# Replacements in a minibinder against a DUF306 protein

The target is a DUF306 domain-containing protein from Odoribacteraceae, possibly a single domain of it: MKTILFLILIGLGVTACNSSRNIVKLTGVKWVLEKLDGKPLQMKENGNKVYIHFNDTEKRADGMAGCNRFFGGYELDGKTLKFSQMGSTRMACPDMEVESAFFKMLENTDRFEIKDHTLLLMNRNQVLAEFKSEPLKEK

The starting binder has 77 residues: GSPLTRTFTVVVPKGTPKSEVYEFIYEHVEEQMEELGRDKARAVVVRRRVEGNKVYYDVEAVFEADVPLEVEIPPNQ

Co-folded model of the target and the binder:
């Protein structure tokens, strides 16, 4: 008697739903810097933040790098991300070393990844900076 | 109300289109209006300087008062 037909139905209802939930896009989100060159960002309390925002329509990035505002162009092609034509206000700030390192990091960026609410800016295999998305402000 | 005057400098790489710099100045002044509680501003690029590979835009902005008349002290107080 043939008693050994175990049909193992391995349902592949596994991943299709969980992998495509891109809750946070690169654009239209305020990305607050958490780590730079693998080190947690240390800023003065209640002071300036370091953040970047990407505008999709004009392909422009803008934000704060301490107490100075900045802007510039960016180009996207798949996972490739490059910044160009970066300008800023110019004033002396308590965190000028952070500001300089931030702009240097932007210069060196050639790709990005987004995982949940975290943005990684990278050069080849190296993570240069980690950002956390900030919730939209109330009106 | 009393106008407020602020100055700032924008530094960009040589070759940055002026229109992009002016848009940035406009956006910066709008944010300053919000921080200062003012609803009118004028901004003027008073000087544009090219130094090496960078261009400097010196900007002067004047912000008009946003104080309602009822907060003024009457003349007899």
């Amino acid at each position: 008697m043939k008693t050994i037909l175990f049909l193992i139905l391995i349902g592949l209802g596994v991943t299709a739903c969980n992998s495509s939930r891109n809750i946070v896009k690169l654009t239209g989100v305020k990305w607050v810097l958490e780590k730079l060159d693998g080190k947690p960002l240390q800023m003065k309390e209640n002071g300036n933040k370091v953040y970047i925002h990407f505008n999709d329509t004009e392909k422009r990035a803008d934000g704060m790098a301490g107490c100075n505002r900045f802007f510039g162009g960016y180009e996207l092609d798949g996972k490739t991300l490059k910044f160009s034509q970066m300008g800023s206000t110019r004033m002396a700030c308590p965190d000028m070393e952070v500001e300089s390192a931030f702009f240097k990091m932007l210069e060196n960026t050639d790709r990005f990844e987004i995982k949940d609410h975290t943005l990684l800016l990278m050069n080849r295999n190296q993570v240069l900076a980690e950002f956390k998305s900030e919730p939209l402000k109330e009106k | 109300g009393s106008p407020l005057t602020r100055t700032f400098t924008v530094v960009v790489p040589k070759g940055t289109p002026k229109s992009e710099v002016y848009e940035f100045i406009y956006e910066h002044v709008e944010e300053q209006m919000e921080e200062l509680g003012r609803d009118k501003a004028r901004a003027v690029v008073v000087r544009r300087r090219v130094e090496g590979n960078k261009v400097y835009y010196d900007v002067e902005a004047v912000f008009e008062a946003d104080v309602p008349l009822e907060v003024e002290i009457p003349p007899n107080q």

The binder's first strand pairs with a target strand, T9 and V11 forming backbone hydrogen bonds with target R90 and S88. Its first helix lies across target R69, F70, F71 and T89.

All structures and changes in binding described here are predictions, not measurements. Each trial modifies the template, meaning the best design so far. Residues belong to the binder unless labelled as the target's.

## Trial 1: Y22R and Y26F

Neither helix tyrosine has a steady target contact. Which way does predicted affinity move with Y22R and Y26F?

Result: Downward. The variant cannot be placed reliably on the target, so contacts offer no explanation.

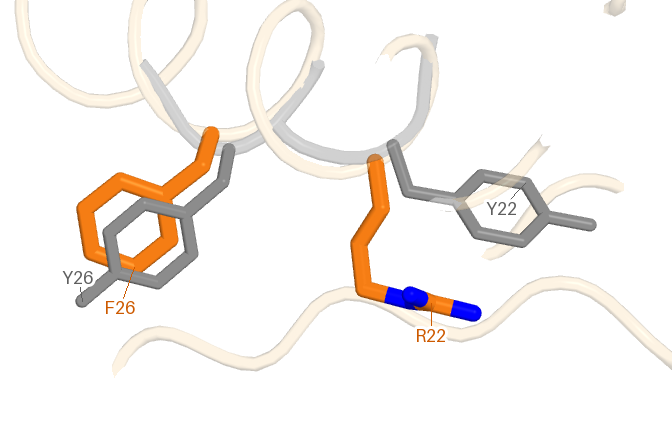
Y22R and Y26F on the template's pose, with old side chains gray, new ones orange and no target residue (otherwise blue) close enough to draw. Here and below, any dashes link polar atoms that lie close in one sampled model; the text counts only contacts that most of the models share.

## Trial 2: V10M and F24V

Strand residue V10 grazes target F71, S88 and T89, while helix residue F24 rests against target R69, F70, F71 and T89. How do V10M and F24V affect predicted binding?

Result: Negatively. The binding position becomes uncertain. Valine probably cannot cover the surface that the phenyl ring does, though M10 may also contribute.

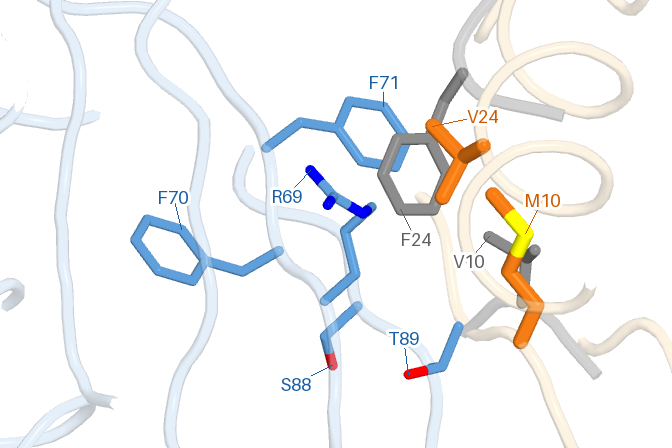
V10M and F24V beside target R69, F70, F71 and T89.

## Trial 3: V10L and F24L

The same two residues, both near target F71 and T89, become leucine. Would V10L and F24L be worth keeping?

Result: No, predicted binding declines. No dependable arrangement emerges, suggesting that this pair needs a particular shape as well as hydrophobicity.

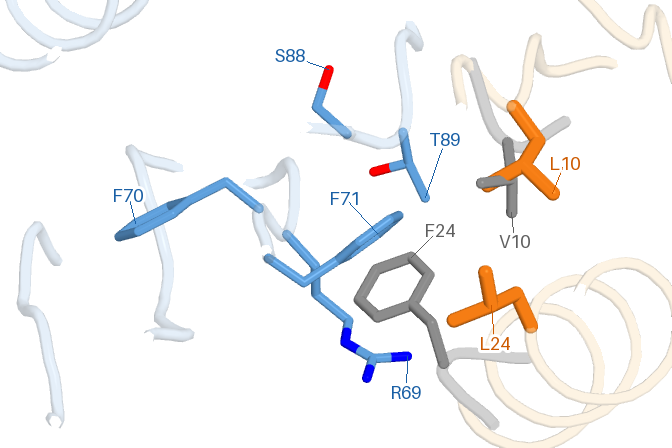
V10L and F24L beside target R69, F70, F71 and T89.

## Trial 4: V10Q and V11K

Next to the lightly engaged V10, V11 pairs with target S88 and leans on target R90. Do V10Q and V11K make a better, worse or equivalent binder?

Result: A far worse binder, as predicted. Its placement is unresolved. Long polar side chains may weaken the strand pairing, since valine favors strand geometry.

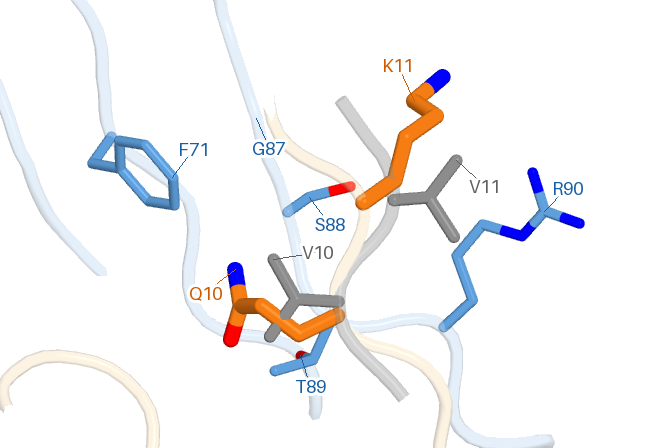
V10Q and V11K near target F71, S88, T89 and R90.

## Trial 5: F24M and H28N

F24 covers the patch around target F71, and H28, a helical turn away, touches target R69 and T89. Does the version with F24M and H28N outdo the template?

Result: No, it is predicted to be a poorer binder. It finds no convincing fit, perhaps because both rings help seat the helix.

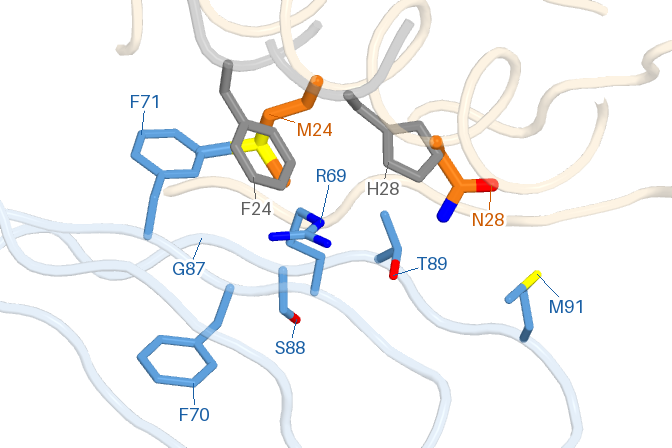
F24M and H28N near target R69, F71, T89 and M91.

## Trial 6: E31D and E35R

On the helix, E31 lies against target R69 and forms a salt bridge with it, while E35 has no steady partner. Where does predicted affinity go with E31D and E35R?

Result: Upward, and this design becomes the template. D31 keeps the salt bridge, and R35 hydrogen-bonds to target N48. E27 now meets target R69, Q32 meets target M91, and E23 no longer sits near the like charge of target E58. V12 and H28 lose their contacts with target G87 and R69, respectively. Arginine's reach may help anchor the helix to a target loop, but neither replacement is tested alone.

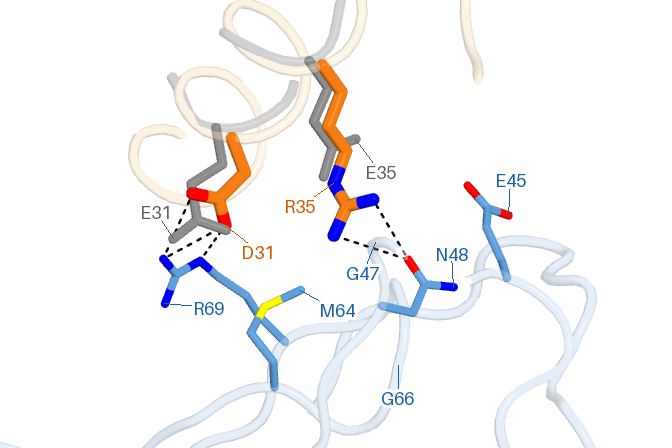
E31D and E35R near target N48, M64, G66 and R69, with the old binder laid onto the new pose.

## Trial 7: E20D and D31Q

Helix residues E20 and D31 form salt bridges with target R60 and R69, respectively. How is modelled binding affected by E20D and D31Q?

Result: Negatively. D20 only brushes target F71, Q31 touches and hydrogen-bonds to target R69, and R35 loses its bond to target N48. Shortening one acid and neutralizing the other removes both salt bridges, a plausible cause.

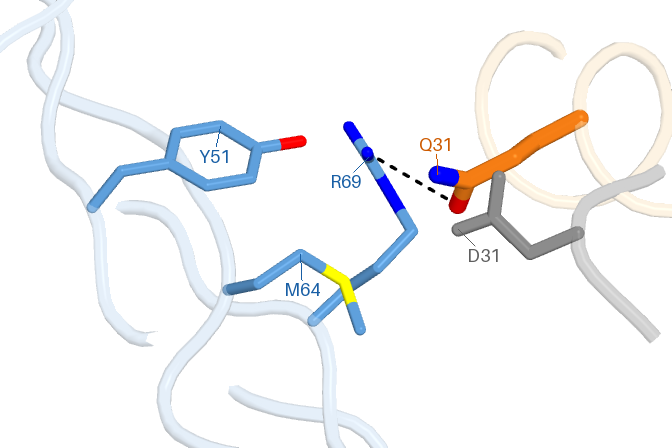
D31Q beside target Y51, M64 and R69.

## Trial 8: V10A and Y26H

V10 skims target S88 and T89, and Y26 has no lasting target contact. Would V10A and Y26H be worth adopting?

Result: Yes, predicted binding improves greatly, and both enter the template. A10 still only skims those residues, and H26 finds no steady partner. However, H28 gains a hydrogen bond to target T89, and D31 reaches target M64. The smaller alanine may let the helix settle better, although an indirect effect of H26 cannot be excluded.

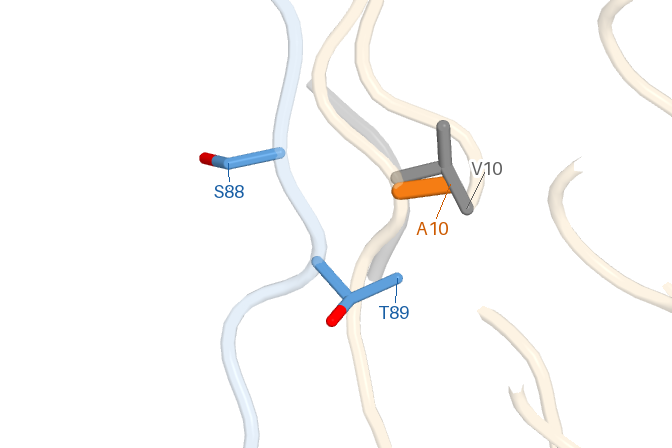
V10A beside target S88 and T89.

## Trial 9: V12Y and H28Q

Strand residue V12 touches target F71, while H28 bonds to target T89 and rests on target M91. With V12Y and H28Q, is the binder better, worse or equivalent?

Result: Far worse, by prediction. Y12 contacts target F71 and G87. Q28 keeps histidine's partners and adds bonds to the backbone of target C67 and R69. Yet F24 loses contact with target R69, S88 and T89, which may outweigh the added bonds.

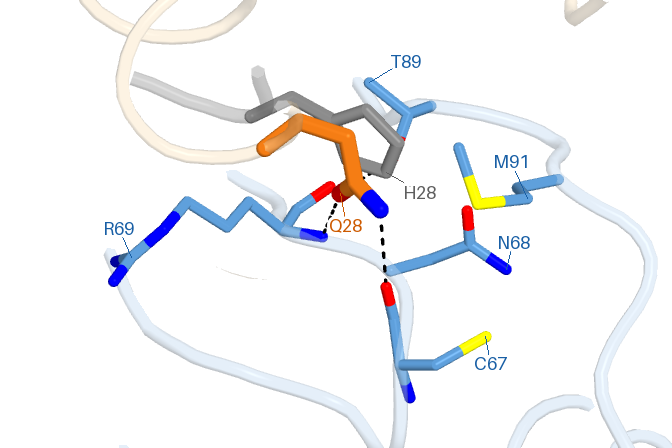
H28Q among target C67, N68, R69, T89 and M91.

## Trial 10: P13S and H28Y

Strand residue P13 nestles against target F71, Q85 and M86, and H28 against target T89 and M91. Does the version with P13S and H28Y improve on the template?

Result: No, it is expected to bind more weakly. S13 touches target Q85 and bonds to the backbone of target M86, while Y28 hydrogen-bonds to target C67 and N68. Position 28 no longer bonds to target T89, nor K54 to target M86. Losing proline's rigidity or accommodating a larger ring may disturb the fit.

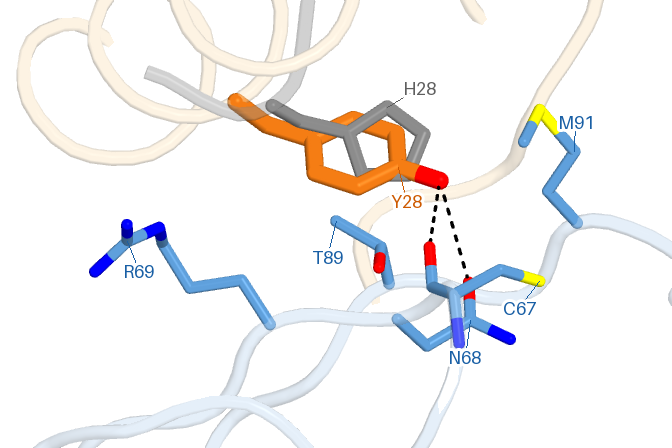
H28Y among target C67, N68, R69, T89 and M91.

## Trial 11: F24A and D31Y

F24 spans target R69, F70, F71, S88 and T89, while D31 touches target M64 and pairs with the charge of target R69. Which way do F24A and D31Y move computed affinity?

Result: Downward. A24 reaches only target F71. Y31 stays against target M64 and bonds to target N48, while E27 takes over the salt bridge. The space left by the phenyl ring is a likely cost.

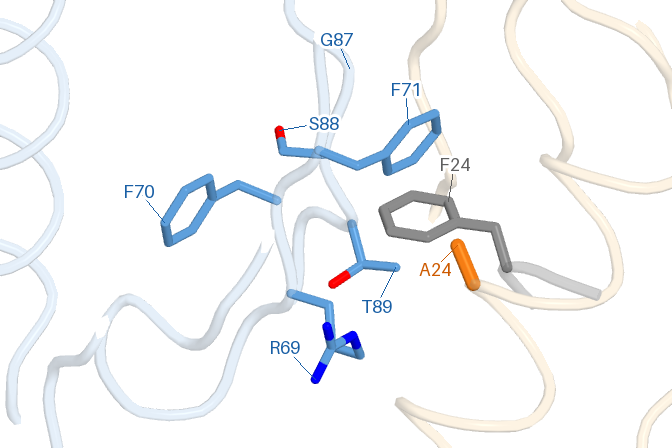
F24A facing target R69, F70, F71, S88 and T89.

## Trial 12: A10K and Y56F

A10 lightly contacts target S88 and T89, and Y56, on the third strand, just reaches target R90. How do A10K and Y56F affect predicted binding?

Result: Very negatively. The modelled complex is too uncertain to interpret. Lysine may bring bulk and charge into a tight space, though the lost tyrosine hydroxyl could also matter.

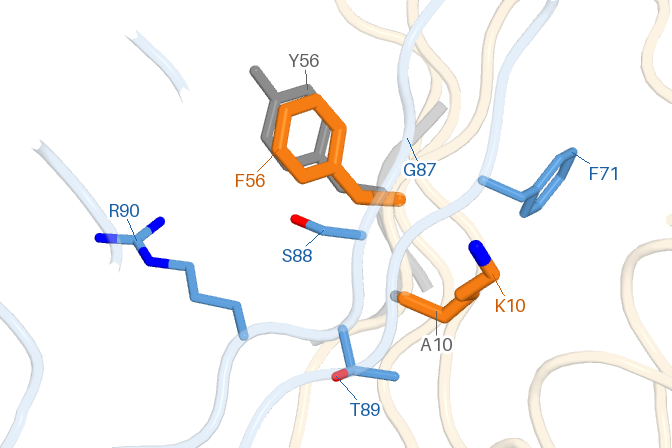
A10K and Y56F near target F71, S88, T89 and R90.

## Trial 13: A10M and F24V

A10 borders target S88 and T89, part of the surface that F24 covers. Would A10M and F24V be worth keeping?

Result: No, predicted binding declines sharply. M10 presses against target F71 and T89, but V24 retains only target F71, from which P13 pulls away. Extra bulk on the strand apparently cannot substitute for the ring on the helix.

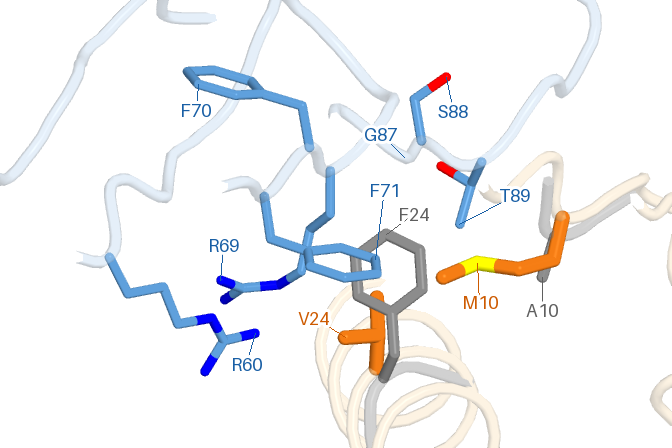
A10M and F24V near target R69, F71, S88 and T89.

## Trial 14: Q32W and R35M

Q32 bonds to the backbone of target C67 and touches target M91. R35 bonds to target N48 and the backbone of target G66, and lies along target C67. Do Q32W and R35M give a better, worse or equivalent binder?

Result: A worse one, by prediction. W32 preserves glutamine's contacts, but M35 merely grazes target M64. Methionine's side chain cannot donate hydrogen bonds, which probably loosens the hold on these target loops.

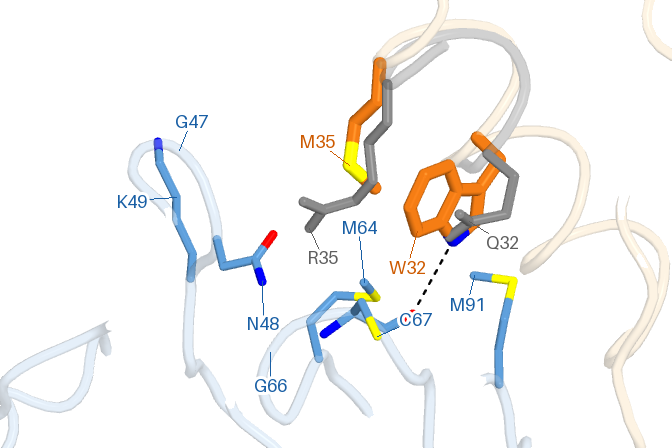
Q32W and R35M near target N48, G66, C67 and M91.

## Trial 15: V11E and D31A

V11 leans on target R90, while D31 touches target M64 and forms a salt bridge with target R69. Is the version with V11E and D31A a better binder than the template?

Result: No, they are predicted to be on par, and the template stays. E11 keeps the strand pairing and forms a salt bridge with target R90. A31 retains only target M64. E27 and R35 gain salt bridges with target R69 and E45, respectively, though R35 releases target N48. These gains and losses may cancel.

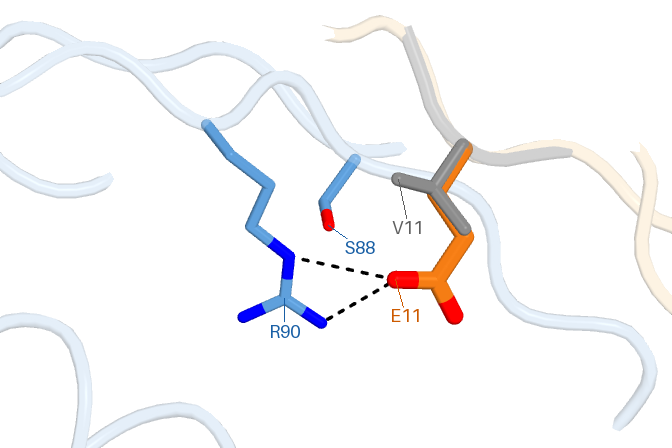
V11E beside target S88 and R90.

## Trial 16: P13R and R35D

P13 sits against target F71, Q85 and M86, and R35 engages target N48, G66 and C67. Where does predicted affinity go with P13R and R35D?

Result: Steeply downward. R13 touches only target Q85, and D35 has no steady partner. H28 and K54 also lose their hydrogen bonds to the target. Aspartate lacks arginine's reach and donor groups, and with proline gone too, both ends of the interface probably loosen.

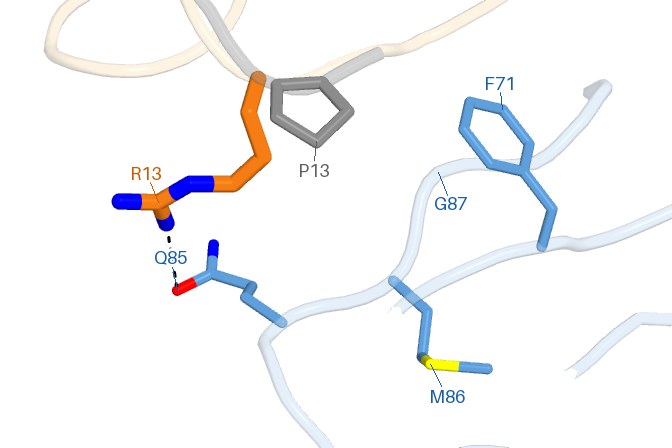
P13R beside target F71, Q85, M86 and G87.

## The design with V10A, Y26H, E31D and E35R

The best design combines trials 6 and 8 and is predicted to bind far better than the start, with a confidently modelled interface.

Its sequence is: GSPLTRTFTAVVPKGTPKSEVYEFIHEHVEDQMERLGRDKARAVVVRRRVEGNKVYYDVEAVFEADVPLEVEIPPNQ

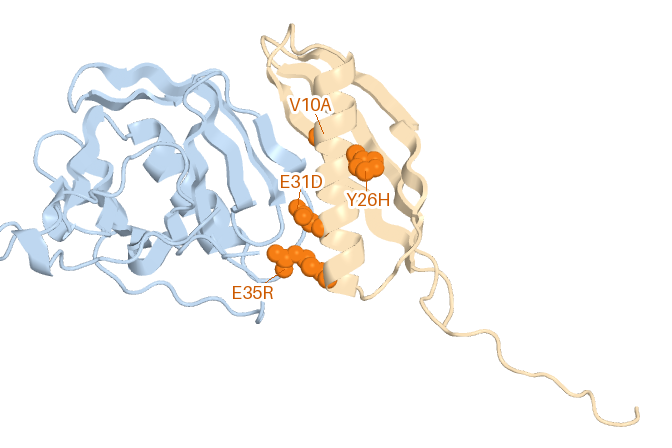
The final complex, with the target pale blue, the binder pale orange and the replaced side chains as orange spheres.

## What this target wants from a binder

The predictions favor a strand paired through T9 and V11 with target R90 and S88, flanked by nonpolar contacts from F8, V12 and P13. They favor a small residue at position 10 and a phenyl ring at 24, covering the patch around target F71 and T89.

Further along the helix, they favor polar groups: H28 for target T89, Q32 for the backbone of target C67, and a long hydrogen-bond donor, R35, for target N48 and G66. An acid suits target R69, although D31 can give way to alanine when V11E accompanies it.

Because replacements come in pairs, these individual preferences remain inferences. With that caution, the predictions argue against enlarging position 10, shrinking F24, or replacing P13, H28 or R35, even when the change brings new hydrogen bonds.